# Minibinder design against a Saprospirales ribonuclease P protein

The target was the ribonuclease P protein component from Saprospirales.

Target sequence: MSGFTRQERLKSRKTIGRLMKEGHTYMAYPLRVSWLEGCDDAGGTQVAVSVPKRHFKTAVQRNRLKRRIREAYRLHKEEWYARLGDRPVSLMLMYIAKEELPYREIEAGIAKMIRKFSD

Starting binder: QNYEEYFEKAVKFLKKKGFSDDDAVYYAENILKMAEKLLKEDPDFSFEEWLEMLLAIFEEYVDDED

All structures and binding effects described here are computational predictions, not measurements.

## 1. Binder positions 34 and 41

Met34Gln and Glu41Tyr, both in the binder's second helix, made a design far inferior by the score to the starting sequence, which remained the reference. Met34 had rested against target Met20, Gly23 and Thr25, while Glu41 had hydrogen-bonded to target Thr25 and formed a salt bridge with Arg32. The mutant could not be placed reliably on the target. Losing a hydrophobic contact and a charge pair together may explain this, but neither mutation could be blamed individually.

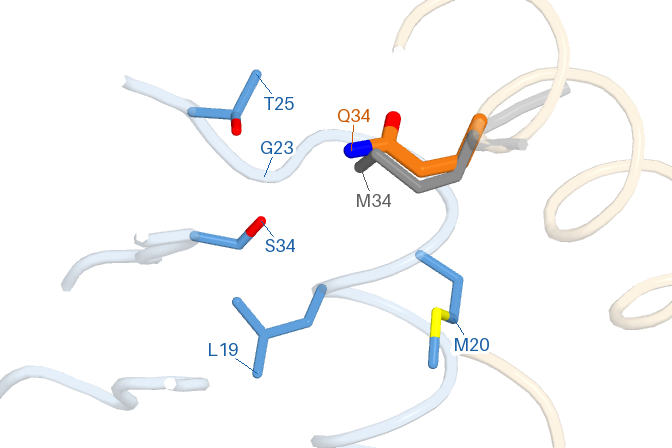
Met34Gln near target Met20, Gly23 and Thr25, with the old side chain gray, the new one orange and target residues blue. Dashes in these pictures mark polar contacts in a single prediction; the text follows the consensus of the predictions, so the two can differ.

## 2. Binder positions 34 and 44

Met34Leu with Asp44Ser scored about level with the reference and was not adopted. Leucine kept the hydrophobic contact with target Met20 but did not reach Gly23 or Thr25. In the loop after helix 2, Ser44 preserved the hydrogen bond to target Lys98, understandably, since that bond used the binder's backbone.

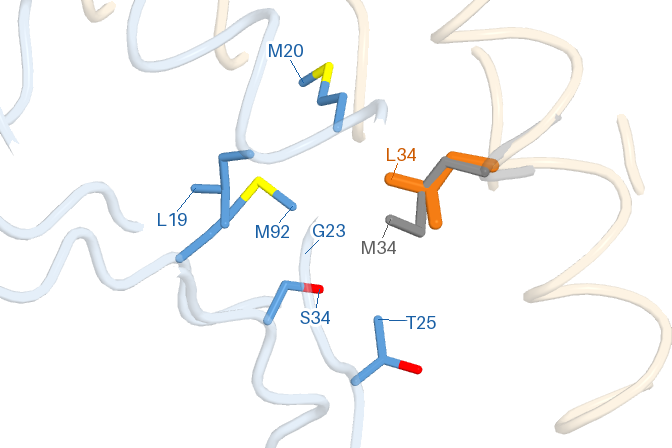
Met34Leu beside target Met20, Gly23 and Thr25.

## 3. Binder positions 26, 45, 58 and 60

The combination of Tyr26Arg, Phe45Leu, Phe58Ala and Glu60Asp was inferior and was dropped. Arg26 lost tyrosine's hydrogen bond to target Lys21, and Leu45 touched only target Ile96, where phenylalanine had also met Pro52 and Lys98. In helix 3, Ala58 no longer reached target Ile16 and Met20, although Asp60 kept the salt bridge to target Lys66. Uncovering the hydrophobic patch beneath Phe58 was a plausible cost, though this step did not isolate it.

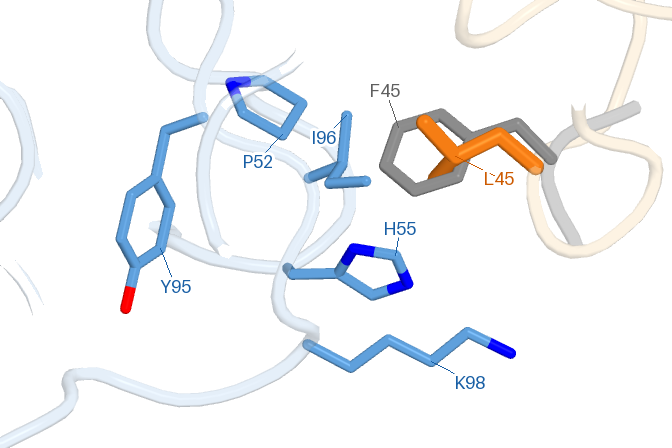
Phe45Leu with target Pro52, Ile96 and Lys98.

## 4. Binder position 61

Tyr61Asp, at the end of helix 3, left the score essentially unchanged, so tyrosine stayed. Its ring had lain against target Leu10, Ala48 and Val49, with hydrogen bonds to Arg70 and the Val49 backbone. Aspartate instead formed salt bridges with target Arg9 and Arg70, while binder Glu60 lost its link to target Lys66. Charge pairing apparently compensated for the lost packing in this basic corner.

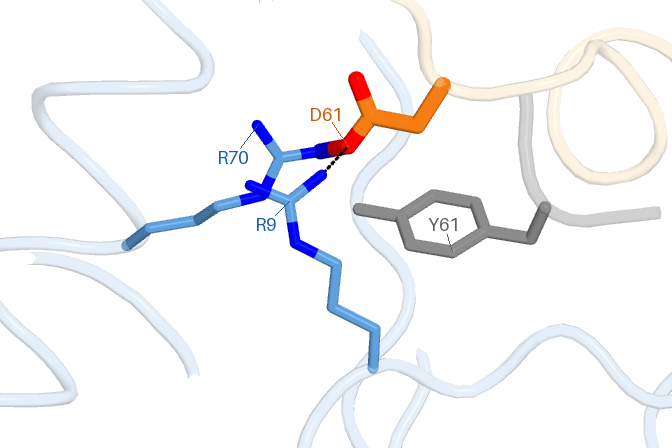
Tyr61Asp with target Arg9 and Arg70, the old binder overlaid on the new pose.

## 5. Binder positions 26, 41, 49 and 50

Tyr26Glu, Glu41Ser, Glu49Asp and Trp50Ala together were neither superior nor inferior, and the reference stood. Glu26 made no lasting contact, Ser41 retained only a hydrogen bond to target Arg32, and Asp49 reproduced glutamate's interactions with target Arg54 and His55. Ala50 merely grazed target Met94, whereas tryptophan had covered Arg32 and Ile96. Tolerance of so much trimming suggested that neither large aromatic residue was essential.

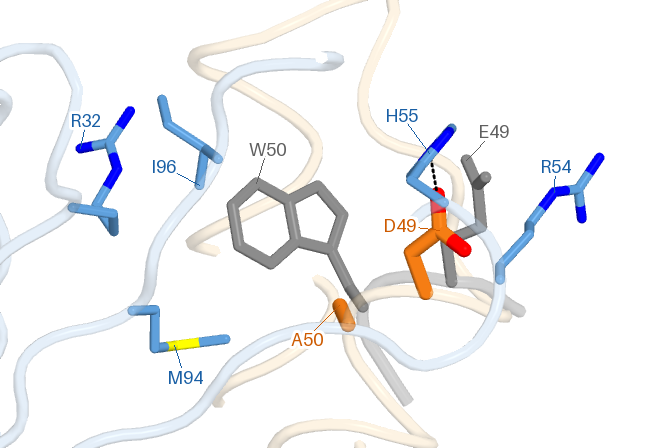
Glu49Asp and Trp50Ala among target Arg32, Arg54, His55, Met94 and Ile96.

## 6. Binder position 30

The single mutation Asn30Leu, in helix 2, proved superior by the score and became the reference. Asparagine had sat against target Met20 and Lys21; leucine lay against Gly17 and Lys21 on the same target helix. Glycine leaves the helix surface exposed and lysine has a long hydrocarbon stem, so a nonpolar side chain probably suited the site better than an amide. Nearby, binder Asp23 gained a salt bridge to target Arg13, while binder Tyr26 lost its bond to target Lys21.

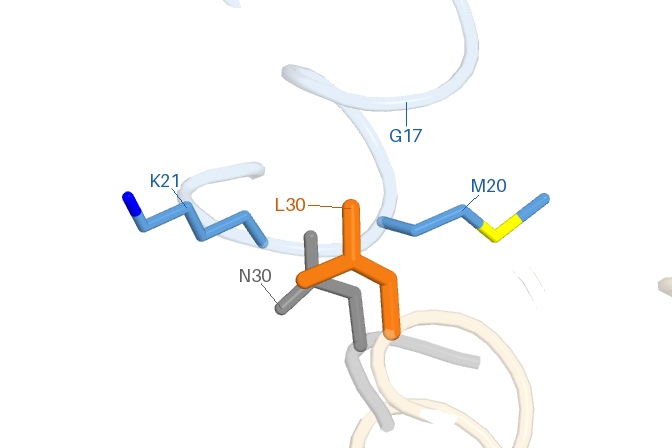
Asn30Leu facing target Gly17, Met20 and Lys21.

## 7. Binder position 54

Leu54Tyr, in helix 3, was inferior to the new reference, and leucine was kept. Tyrosine added target Met94 to leucine's contacts with Met20 and Met92. However, binder Lys37 and Glu41 lost their hydrogen bonds to target Gly23 and Thr25, and binder Leu38 left target Met94. The larger, more polar ring may have crowded this methionine-rich center and disturbed the seating of helix 2.

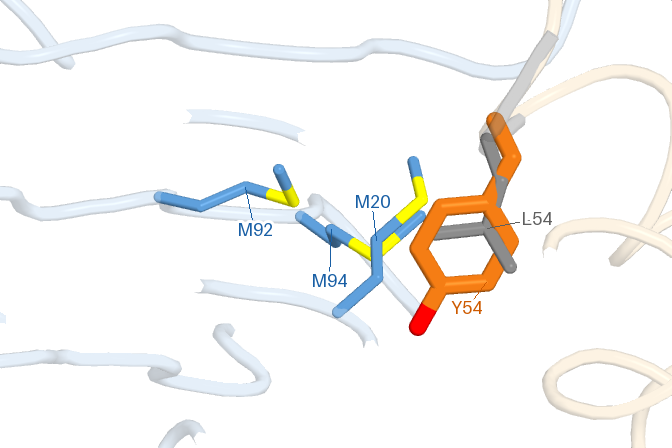
Leu54Tyr among target Met20, Met92 and Met94.

## 8. Binder positions 42 and 45

Two loop mutations, Asp42Ser and Phe45Leu, gave a superior design, and both were carried forward. Position 42 moved from target Met27 to Arg32. Leu45 kept only target Ile96 of phenylalanine's partners, while binder Met53 gained target Tyr95. These shifts did not clearly explain the gain. They did suggest that Phe45Leu, also present in step 3, was not harmful in every setting.

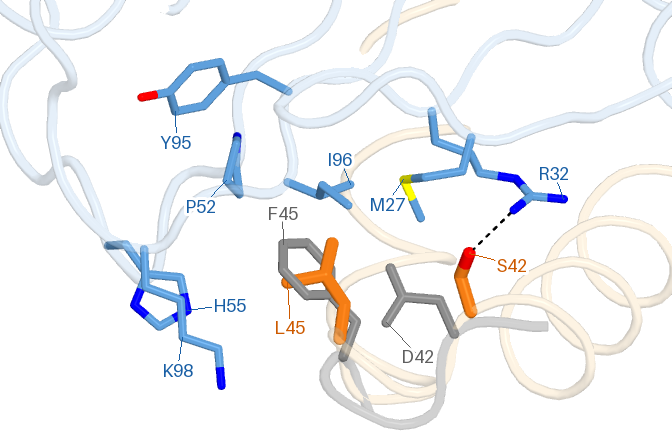
Phe45Leu and Asp42Ser with target Met27, Arg32, Pro52, Ile96 and Lys98.

## 9. Binder positions 34, 49, 56 and 66

With Met34Phe, Glu49Asp, Ala56Asp and Asp66Gln, the design was superior by the score and took over as the reference. Methionine had by then touched only target Met20, whereas the phenylalanine ring spanned Met20 and Thr25. Ala56 had scarcely reached target Ser50; Asp56 lay against target Lys53 and paired with Lys66. Asp49 kept the contacts with target Arg54 and His55, and the terminal Gln66 remained peripheral. Wider hydrophobic coverage and the new charge pair were both plausible contributors.

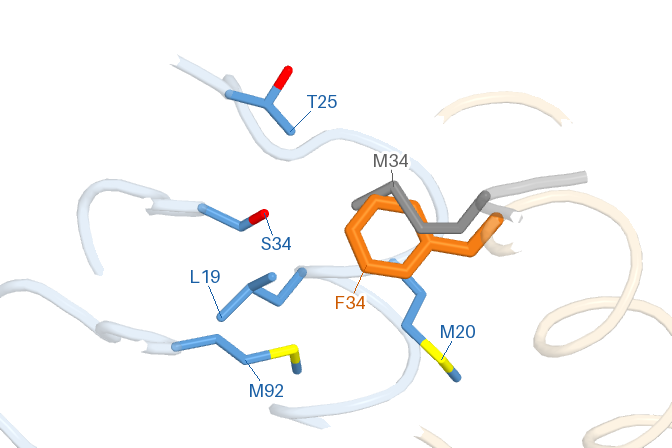
Met34Phe near target Leu19, Met20 and Thr25.

## 10. Binder positions 19, 34, 60 and 61

Phe19Met, Phe34Met, Glu60Asp and Tyr61Gly yielded an inferior score and were discarded. Met19 still met target Arg13, but Met34 lost target Thr25. Asp60 paired with target Arg70, giving up glutamate's bonds to Arg9 and Lys66. Gly61 surrendered tyrosine's packing on target Arg9 and Ala48 and its bond to the Val49 backbone. Unlike aspartate in step 4, glycine offered no compensating charge, although the other mutations could also have caused the decline.

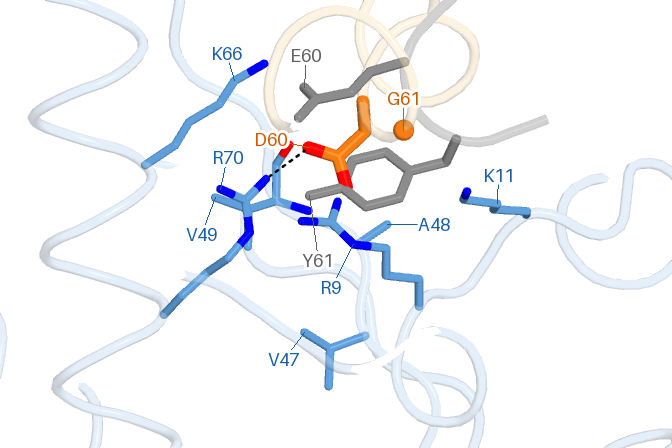
Tyr61Gly and Glu60Asp with target Arg9, Ala48, Val49, Lys66 and Arg70.

## 11. Binder positions 19 and 27

The reference also held against Phe19Gln with Tyr27Gln, which scored as inferior. Both glutamines, one in the first loop and one in helix 2, still touched target Arg13. Position 27, however, lost its contact with target Gly17 and its hydrogen bond to the Arg13 backbone. Flat aromatic rings probably covered the arginine and adjoining helix surface better than flexible amides did.

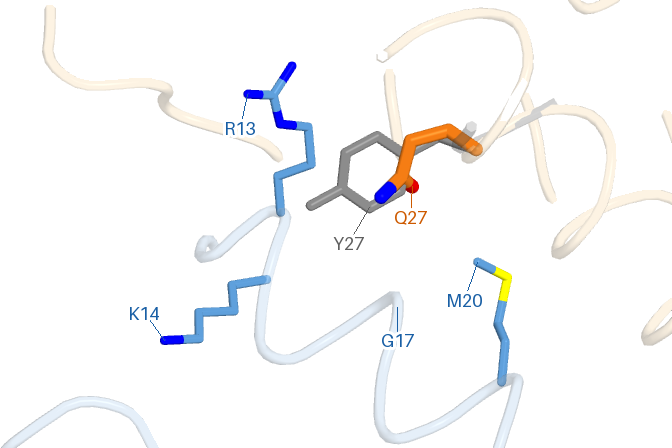
Tyr27Gln beside target Arg13 and Gly17.

## 12. Binder positions 37, 40, 50 and 64

Lys37Arg, Lys40Arg, Trp50Tyr and Asp64Pro produced a superior design, and all four entered the reference. Arg37 maintained the hydrogen bond to the target Gly23 backbone, while position 40 still had no stable partner. Tyr50 only brushed target Met94 and Ile96, which tryptophan had covered along with Arg32. In the tail, Pro64 formed a backbone hydrogen bond to target Arg13, which aspartate had hardly touched. Proline may have steadied the tail, and the smaller ring may have let binder Asp44 and Leu45 reach target Ile96 and Pro52, respectively, but no mutation could be credited alone.

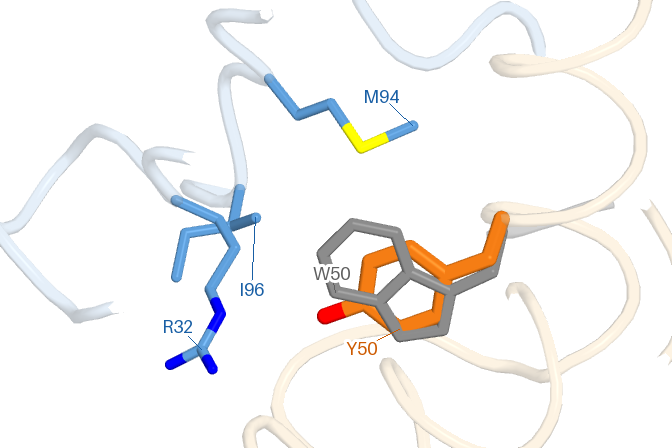
Trp50Tyr with target Arg32, Met94 and Ile96.

## 13. Binder position 48

Glu48Asp made no appreciable difference to the score and was not retained. Both side chains, near the start of helix 3, leaned on target Arg54. With charge and partner preserved, the shorter reach seemed to matter little.

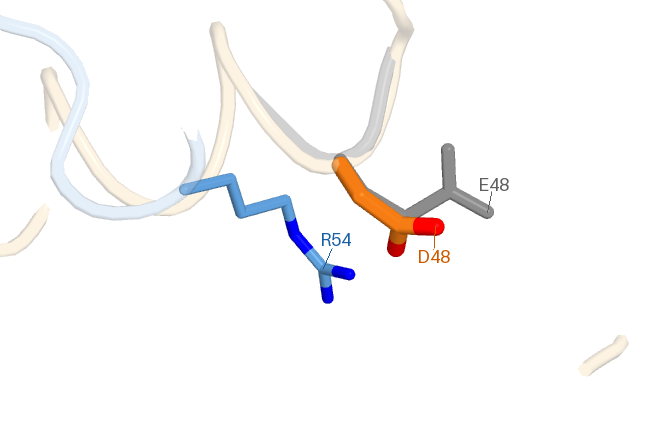
Glu48Asp next to target Arg54.

## 14. Binder positions 34, 37, 42 and 55

A design carrying Phe34Leu, Arg37Lys, Ser42Asp and Leu55Ile was far inferior by the score and was set aside. Leu34 lost target Thr25, Lys37 made no hydrogen bond to target Gly23, and Asp42 shifted from target Arg32 back to Met27. Position 55 had no persistent target contact with either residue. Binder Leu30 and Ile31 also came away from target Met20, suggesting that helix 2 had loosened along much of its length.

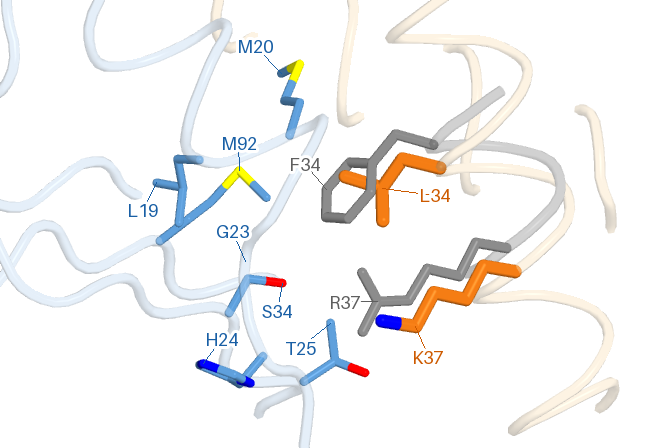
Phe34Leu and Arg37Lys facing target Met20, Gly23 and Thr25.

## 15. Binder position 34

Tested alone, Phe34Met was inferior, so phenylalanine stayed. Methionine held target Met20 but not Thr25. Binder Leu30 also lost target Met20, and binder Tyr27 lost its bond to the target Arg13 backbone. This step isolated a preference for phenylalanine, probably because its broad ring bridged the target helix and neighboring strand. Leucine's tie with methionine in step 2 was consistent with this, since neither offered such a ring.

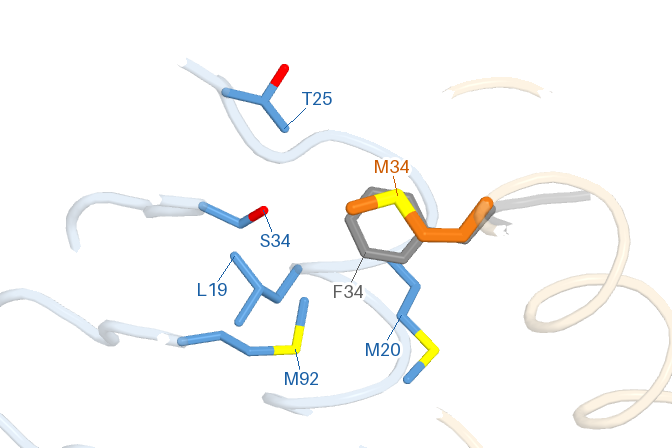
Phe34Met near target Leu19, Met20 and Thr25.

## 16. Binder positions 41 and 49

Removing two negative charges through Glu41Gln and Asp49Leu gave an inferior design, which was not adopted. Gln41 hydrogen-bonded to target Thr25 and Arg32 but could not form the salt bridge. Leu49 traded the hydrogen bond to target His55 for packing against Pro52, Arg54 and His55, and binder Asp44 lost target Ile96 and Lys98. Because serine had been tolerated at position 41 in step 5, the loss of a polar group at 49 was the likelier cause, though untested alone.

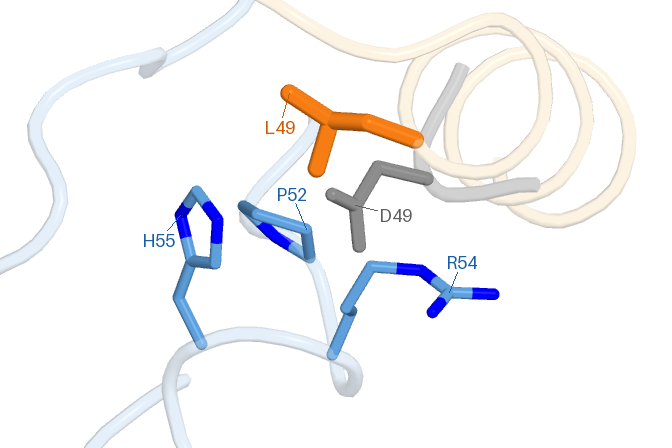
Asp49Leu with target Pro52, Arg54 and His55.

## The final design and what the target favors

The best design came from step 12 and combined the mutations of steps 6, 8, 9 and 12. It was far superior to the start by the score, with a confidently predicted interface.

Final binder: QNYEEYFEKAVKFLKKKGFSDDDAVYYAELILKFAERLLRESPDLSFEDYLEMLLDIFEEYVDPEQ

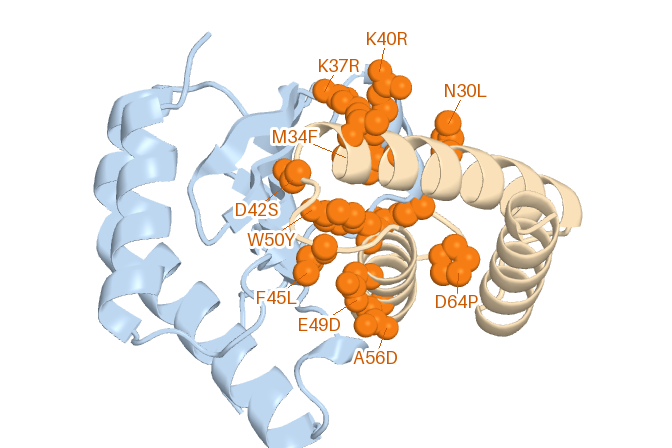
The final complex, with the target pale blue, the binder pale orange and side chains that differ from the start as orange spheres.

The predictions favor a hydrophobic center over target Ile16, Met20, Met92 and Met94, supplied by binder Ile31, Leu38, Met53, Leu54, Ile57 and Phe58. The clearest preferences, each from a single mutation, were leucine over asparagine at binder position 30, phenylalanine over methionine at 34, and leucine over tyrosine at 54. Grouped mutations gave weaker support to aromatic residues at 19 and 27, against target Arg13.

Around that center, the models favor acidic or polar partners for the basic rim: binder Asp23 for target Arg13, Glu41 for Arg32, Asp49 for His55, and Asp56 and Glu60 for Lys53 and Lys66. Binder Arg37 and the Pro64 tail added hydrogen bonds involving backbone atoms. Position 48 accepted either acid, 50 did not require tryptophan, and 61 accepted tyrosine or aspartate.

The predictions argue against extra bulk at binder position 54 and against giving up the ring at 34. More tentatively, they disfavor alanine at 58, glycine at 61, leucine at 49, and glutamine at 34 combined with tyrosine at 41.